Student: One phenylalanine stands out on a helix of our target, the NifU N-terminal domain-containing protein of the NIF FeS cluster assembly system, from candidate-phyla bacteria. The binder is a nanobody, and both chains are numbered sequentially.

The target: MRYSPTLIDHFLNPRNAGLMREPDGVGEDEYAGCGDLARFFLRVREGRAIEVRFQTYGCGPTIAAASVASEIMAGRAVEDLAHVKAEAIERALDGLPDDRKHAADVVAGALRAAARHCLSRRGRDV

The starting nanobody: QVQLQESGGGLVQPGGSLRLSCAASGTTLSNKNLGWYRQAPGKERELVASIRRDGNALYAESVEGRFTISRDNVKNTLYLQMNSLKPEDTAMYYCRDYDSKSWGQGTQVTVSS

Here is the predicted structure of the unmutated complex.
């Protein structure tokens, strides 16, 4: 399977890449096979992720997956991010080759970790 | 006016190597998103590799581990190092400047035993 135009665009022009000062949630995940890593930063207001930023270390498909995920998850409830599935990210990229599927898994895992971190902090503050 | 000219194609046996070059005039290639595409007879043009302005590269699944995209800002040239060539790599190879949306004229690569 060839890379989609959407994937190539998100690789070439990532959206929302970069650090976040004092994020409300931070999480990361890593694929053991090749060491690809995604890290997400969330700004949360009224239970919603009003800003989603990321860092990646690894291959181009992981960069593209993180970029598209930051767009589709912005504005959503933190609880929704805590249950995000790799399939939603794959669909947003218009598919991934079989040996690149880990990119969506790593990104989904990192988003869930960031959301859960945010929710655990809110639970402690109550 | 931006002009891109590929070179370095040719006939090579399976397992061989070639290095393609893409020289630019009318622009600099530094700080640009660039790529290599290929088109085999009867097929659509497909991505081979892209390189971002920061040097990060994306490779098609079929070429990863065998091909390397790189840029030389001093020579204003984009390269594609192709190793372990297979008959399936036979195609016309094109240079792409994503920012100006320019294509080169292409260079033929033929891998035949």
């Amino acid at each position: 399977m060839r890379y989609s135009p959407t994937l190539i665009d998100h690789f070439l022009n990532p959206r929302n890449a970069g650090l976040m000062r004092e994020p409300d949630g931070v999480g990361e995940d890593e694929y053991a096979g090749c060491g690809d890593l995604a890290r997400f930063f969330l700004r949360v207001r009224e239970g919603r992720a009003i800003e989603v930023r990321f860092q990646t270390y690894g291959c181009g498909p992981t960069i593209a997956a993180a970029s598209v995920a930051s767009e589709i998850m912005a504005g959503r409830a933190v609880e929704d991010l805590a249950h995000v599935k790799a399939e939603a990210i794959e669909r947003a990229l218009d598919g991934l080759p079989d040996d690149r599927k880990h990119a969506a898994d790593v990104v989904a895992g990192a988003l869930r970790a960031a959301a859960r971190h945010c929710l655990s902090r809110r639970g402690r503050d109550v | 006016q931006v002009q891109l000219q590929e070179s370095g194609g040719g006939l090579v046996q399976p397992g061989g190597s070639l290095r393609l070059s893409c020289a630019a005039s009318g622009t600099t290639l530094s700080n640009k998103n660039l790529g290599w595409y290929r088109q085999a007879p009867g097929k659509e043009r497909e991505l081979v590799a892209s390189i971002r302005r920061d040097g990060n590269a994306l490779y098609a699944e079929s070429v990863e581990g065998r091909f390397t995209i790189s840029r030389d800002n001093v020579k204003n040239t984009l390269y594609l190092q192709m190793n372990s060539l297979k008959p399936e790599d036979t195609a016309m190879y094109y240079c792409r400047d994503y920012d100006s949306k320019s294509w080169g004229q292409g260079t033929q690569v033929t891998v035949s035993s």

How do they meet?

Tutor: That phenylalanine, F11, forms a greasy patch with target L7, I8 and L12, near G60 and P61. The binder covers it with CDR2, N33 from CDR1 and Y98 from CDR3, while framework glutamates approach target R2, D99 and R100. Every structure and binding verdict here is computed, not measured. Each round mutates the reference, the best design so far.

Student: Binder N33 packs against target L12 and hydrogen-bonds to its backbone. How is N33->G predicted to fare?

Tutor: Far worse, with no reliable pose. Glycine has no side chain for either contact, which probably removes an anchor.

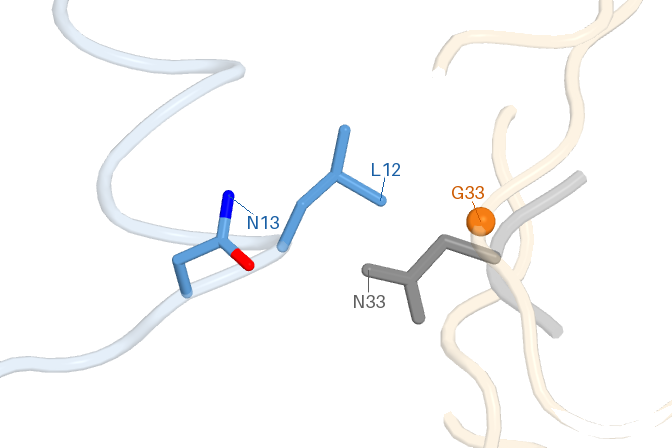
N33->G near target L12 and N13, with the old side chain gray, the new residue orange and the target blue. These views use one predicted model apiece and draw its polar contacts as dashes; only those that persist from model to model count as bonds in the text.

Student: Binder L58 nestles among target Y3, L7, F11, G60 and P61, and binder Y59 bonds to Y3 through its backbone. Is L58->W/Y59->W a predicted improvement?

Tutor: No, a large step backward, without a convincing pose. Tryptophan may overfill leucine's niche, though either mutation could be responsible.

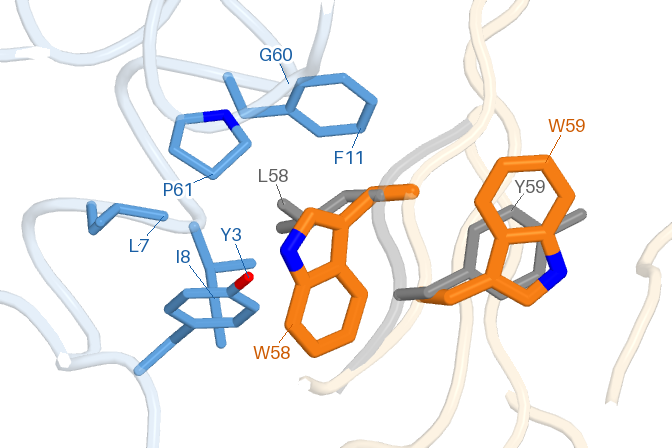
L58->W/Y59->W overlaid on the earlier pose, near target Y3, L7, F11 and P61.

Student: Tell me whether I51->L affects predicted binding. This CDR2 isoleucine only grazes target L12.

Tutor: It doesn't appear to. Leucine grazes L12 too, as suits a similar side chain at the margin. We keep isoleucine.

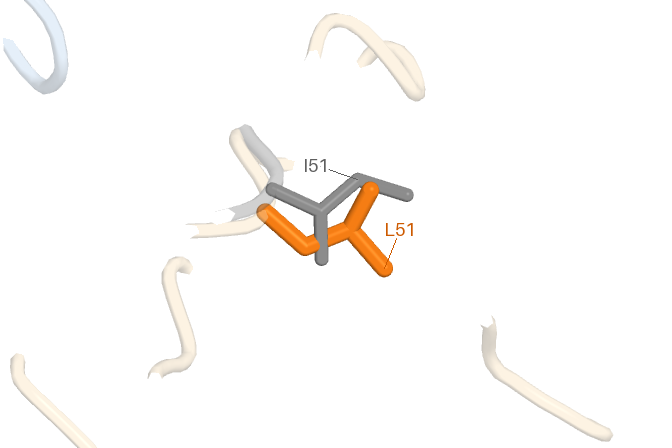
I51->L, with no target residue close enough to draw.

Student: Binder A57 brushes target F11 and G60, while Y98 rests on target I8 and L12. Is predicted binding diminished in A57->L/Y98->T?

Tutor: Yes, greatly, and the pose becomes uncertain. Threonine may be too short to replace the ring, but the mutations aren't separated.

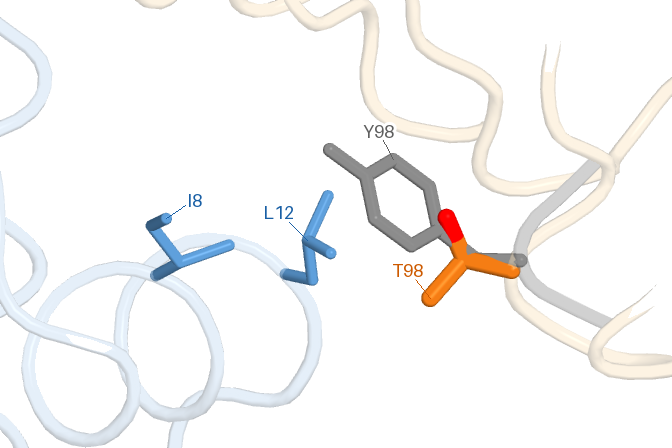
Y98->T beside target I8 and L12.

Student: How does A57->V/L58->A fare, changing that lightly touching alanine and the leucine in the niche?

Tutor: Far worse in the prediction, with no dependable pose. Alanine would leave much of the niche empty, a plausible cause, though valine may contribute.

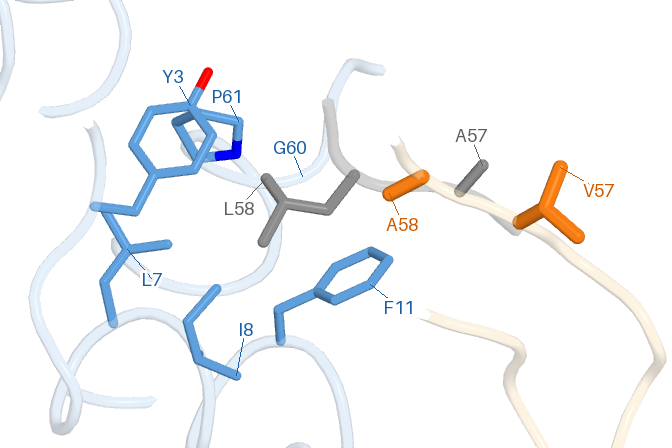
A57->V/L58->A near target Y3, L7, F11 and P61.

Student: Is I51->F/Y98->M an improvement? It replaces the marginal isoleucine and the tyrosine over target I8 and L12.

Tutor: No, a predicted step backward. F51 finds no lasting contact, and M98 keeps L12 but loses I8. A flexible chain may cover this patch less well than a ring, or F51 may disturb CDR2.

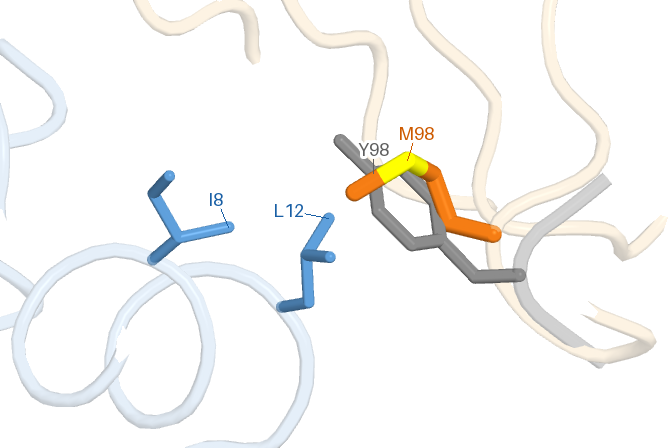
Y98->M beside target I8 and L12.

Student: Binder S50 lies against target F11, as does L58. Tell me whether S50->G/L58->Y affects binding.

Tutor: It seems to: predicted binding weakens sharply, and no clear pose emerges. Tyrosine could crowd the niche, and glycine could loosen the strand.

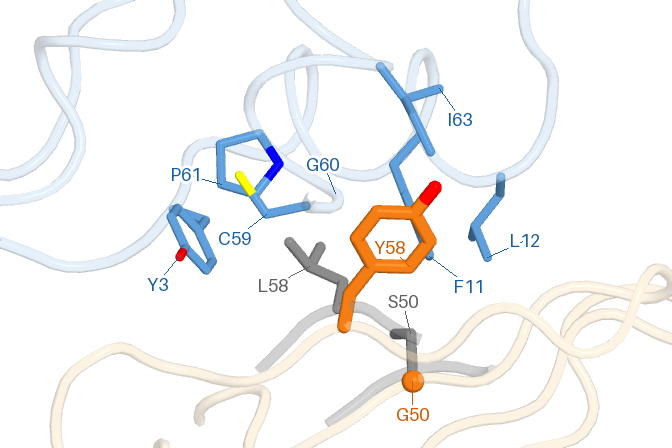
S50->G/L58->Y overlaid on the earlier pose, near target Y3, F11, G60 and P61.

Student: At those same two contacts with F11, is binding diminished by S50->P/L58->Y?

Tutor: Yes, severely, in the model, again without a trustworthy pose. Tyrosine is the shared suspect, but proline can also disrupt a strand.

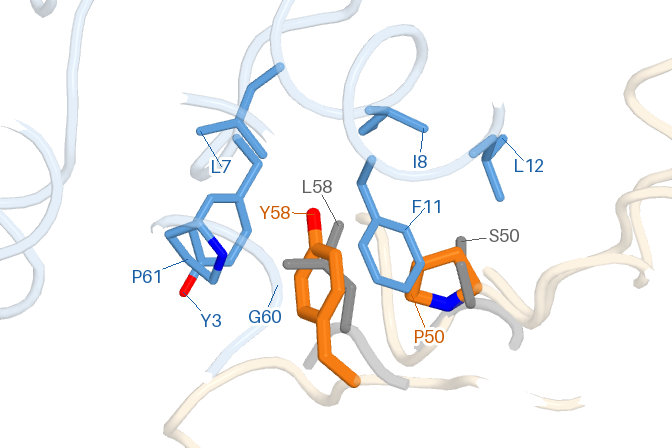
S50->P/L58->Y near target Y3, L7, F11 and L12.

Student: Binder N56 skims target F11, G58 and I63, and A57 skims F11 and G60. How does N56->M/A57->W fare?

Tutor: It is predicted to fare better, and becomes the reference. M56 packs against F11, W57 still touches only lightly, and binder R52 loses its contact with target P14. Methionine plausibly suits this greasy edge, though neither mutation is tested alone.

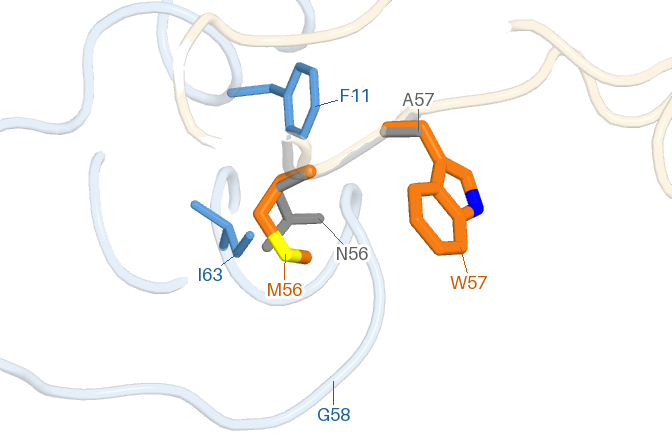
N56->M/A57->W near target F11, G58 and I63.

Student: Binder R52 hydrogen-bonds to the target's F11 backbone and leans on F11 and L12, which Y98 also covers. Is R52->L/Y98->T an improvement?

Tutor: No, a major predicted setback, with no settled pose. Leucine's side chain cannot hydrogen-bond, and threonine removes the ring, so either could matter.

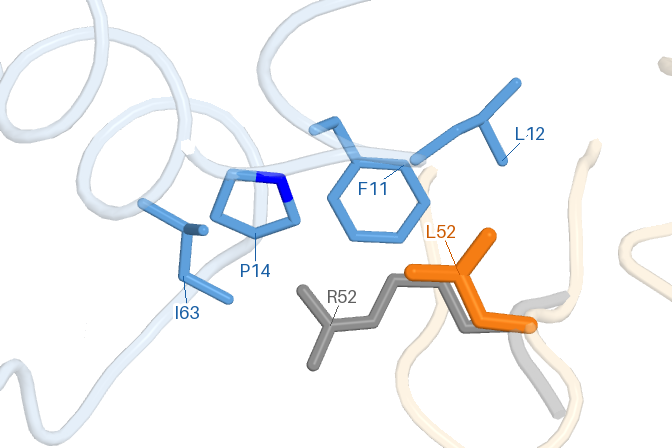
R52->L overlaid on the earlier pose, near target F11, L12, P14 and I63.

Student: N33 holds the target's L12 backbone, and S50 now just brushes F11 and L12. Tell me whether N33->Y/S50->A affects binding.

Tutor: It seems to: computed binding falls steeply, and the pose is unresolved. Tyrosine probably cannot reproduce asparagine's short reach to the backbone, though serine's hydroxyl is gone too.

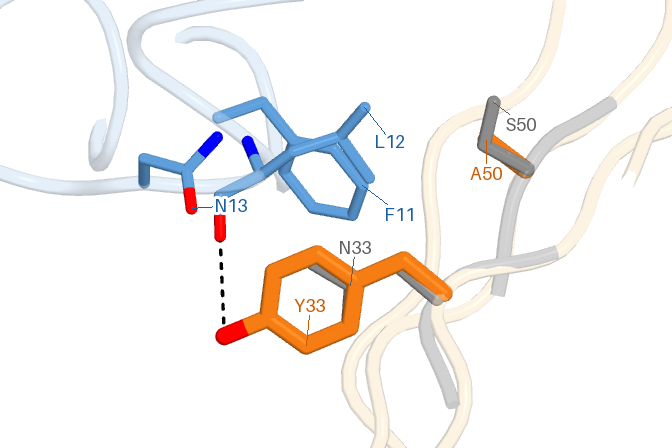
N33->Y/S50->A near target F11, L12 and N13.

Student: Is binding diminished by R52->N alone, replacing the arginine bonded to the target's F11 backbone?

Tutor: No, it is predicted to be enhanced, so this is the new reference. N52 keeps that bond and the packing on F11 and L12. Binder W57 gains a backbone-to-backbone bond with target G60, N33 bonds to N13, and S50 presses on F11. Meanwhile M56 loses its packing on F11, E46 on R2, and Y98 on I8. The shorter polar side chain may let CDR2 settle closer.

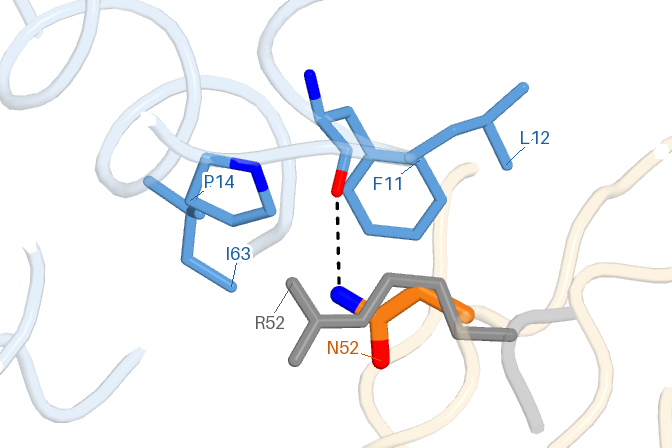
R52->N near target F11, L12, P14 and I63.

Student: Binder I51 now grazes target F11, and W57 has that bond to G60. How does I51->V/W57->L fare?

Tutor: Better, by prediction, and both mutations join the reference. V51 stays marginal, and L57 keeps the backbone bond, which evidently needs no tryptophan. Binder E46 gains packing and a salt bridge with target R2, while S50 eases off F11. That bridge may help, but neither mutation can claim it alone.

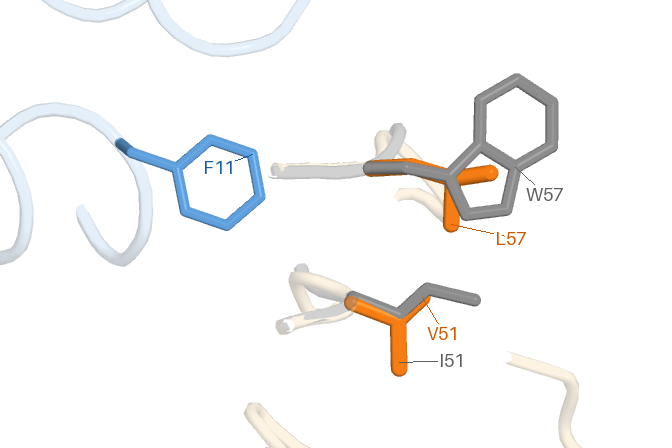
I51->V/W57->L beside target F11.

Student: Is N33->M/L57->I an improvement? The old residues bond to the backbones of target L12 and G60, respectively.

Tutor: No, a large predicted step backward. M33 still packs on L12, but both hydrogen bonds vanish, along with the E46 salt bridge. Greasy contact alone seems a poor substitute for asparagine's amide, although isoleucine may share the blame.

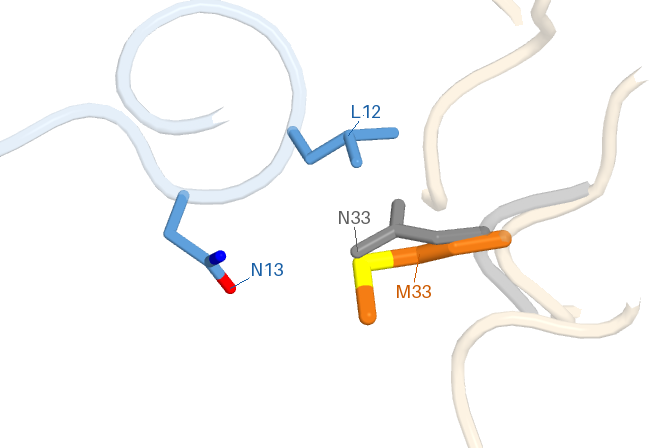
N33->M near target L12 and N13.

Student: S50 makes only slight contact with target F11 and L12. Tell me whether S50->R affects binding.

Tutor: It seems to: predicted binding weakens drastically, leaving no credible pose. There is probably no room for a long, charged side chain against this hydrophobic patch.

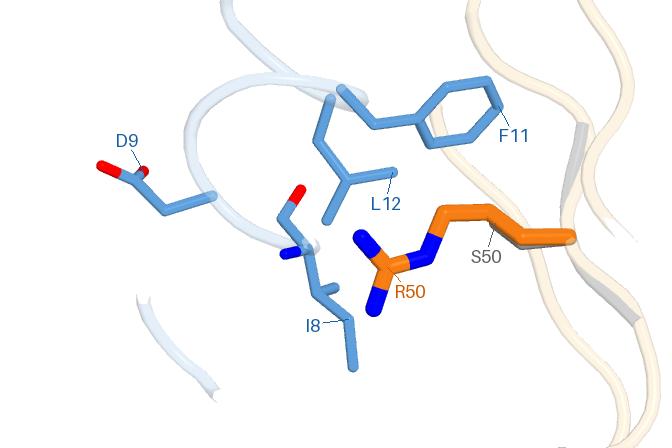
S50->R overlaid on the earlier pose, near target I8, D9, F11 and L12.

Student: N33 grips target L12, and Y59's backbone now bonds to target Y3 and R100. Is binding diminished in N33->K/Y59->F?

Tutor: Yes, in the prediction. F59 preserves both backbone bonds. K33 packs on L12 and bonds to N13, but misses the L12 backbone, and the E46 salt bridge goes. That points toward lysine, without isolating it.

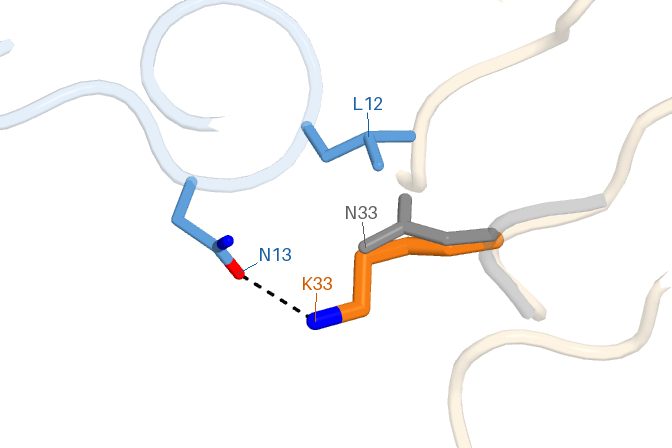
N33->K near target L12 and N13.

Student: How does S50->I/L58->A fare, exchanging the lightly touching serine and the leucine in the niche?

Tutor: Far worse, as modelled. I50, A58 and M56 all pack on target F11, but position 58 loses Y3, L7, G60 and P61. E46 also releases R2, and Y59 releases R100. Extra contact with F11 apparently cannot repay an emptied niche.

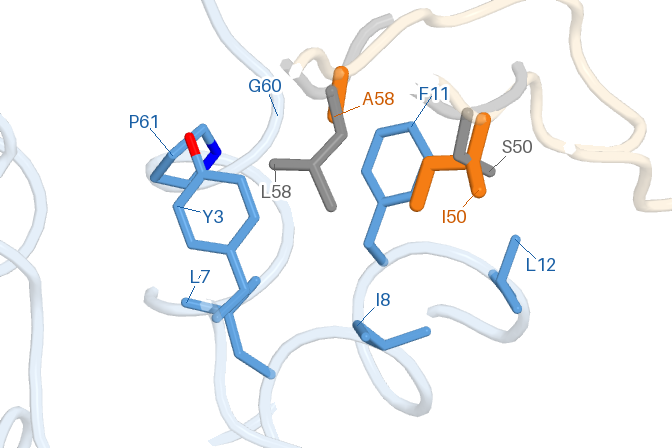
S50->I/L58->A near target Y3, L7, F11, L12 and P61.

Student: Binder L57 bonds to target G60, and Y98 rests on L12. Is L57->I/Y98->H an improvement?

Tutor: No, it is predicted to be on par, so the reference stays. Both contacts survive, and binder E44 packs on target R2 as the E46 salt bridge disappears. Another flat ring seems acceptable at 98. Isoleucine is tolerated here, which strengthens the suspicion against the earlier N33->M.

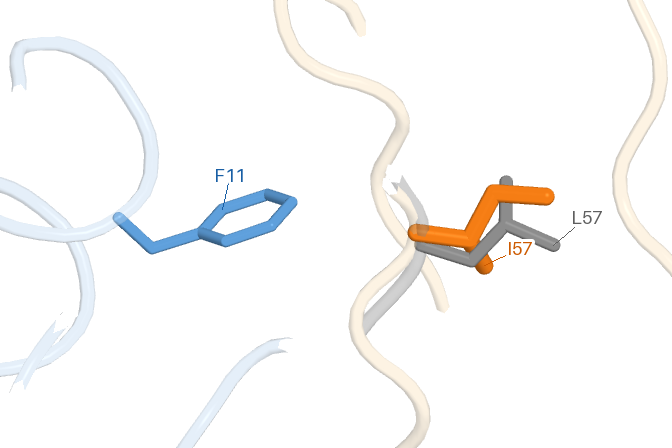
L57->I beside target F11.

Student: N52 bonds to the target's F11 backbone, and L57 to G60. Tell me whether N52->R/L57->A affects binding.

Tutor: It seems to: predicted binding weakens. R52 keeps the F11 bond, and M56 and Y98 regain F11 and I8. However, the bonds from 57 to G60 and Y59 to R100 are lost, and L58 leaves L7. This fits arginine holding CDR2 in a less favorable position, though alanine may contribute.

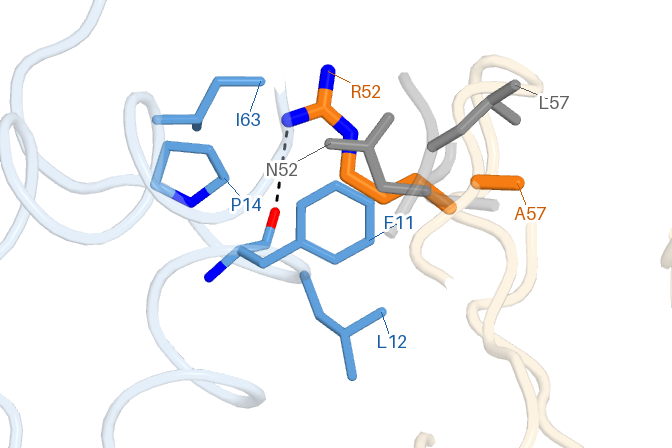
N52->R/L57->A near target F11, L12, P14 and I63.

Student: Which design is best overall?

Tutor: The one carrying I51->V/R52->N/N56->M/A57->L. It is predicted to bind far better than the start, with a confidently modelled interface.

Its sequence: QVQLQESGGGLVQPGGSLRLSCAASGTTLSNKNLGWYRQAPGKERELVASVNRDGMLLYAESVEGRFTISRDNVKNTLYLQMNSLKPEDTAMYYCRDYDSKSWGQGTQVTVSS

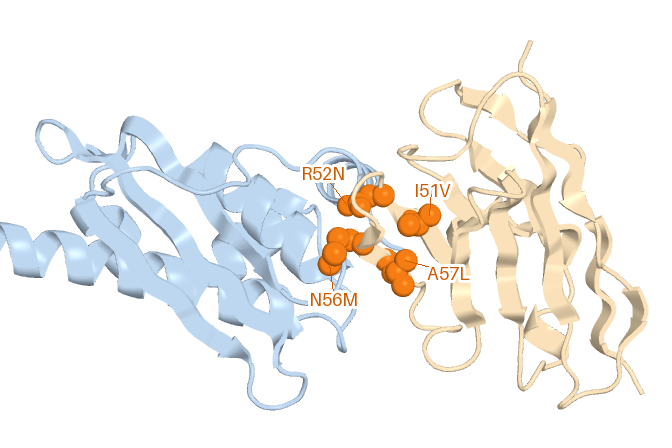
The final complex, with the target pale blue, the binder pale orange and the side chains that differ from the start as orange spheres.

Student: So what does this target want from a binder?

Tutor: The predictions favor a snug hydrophobic contact surrounded by hydrogen bonds to the target's backbone. Leucine at binder 58 fills the niche of target Y3, L7, F11, G60 and P61. Asparagines at 33 and 52 bond to the backbones of L12 and F11, while binder backbone at 57 and 59 secures G60, Y3 and R100.

Around that core, the models favor methionine at 56, finally resting on target I63, leucine or isoleucine at 57, and a ring at 98 over L12. Binder L47 covers I8. Glutamates 44 and 46 pair with target R2, and 64 with R100, though those positions are untested, as is binder E61 beside the like-charged D99.

The predictions argue against replacing N33, crowding S50, shrinking Y98 to threonine, or making L58 larger or smaller. Only the warnings at 33 and 50 have support from single mutations; the others are inferred from pairs.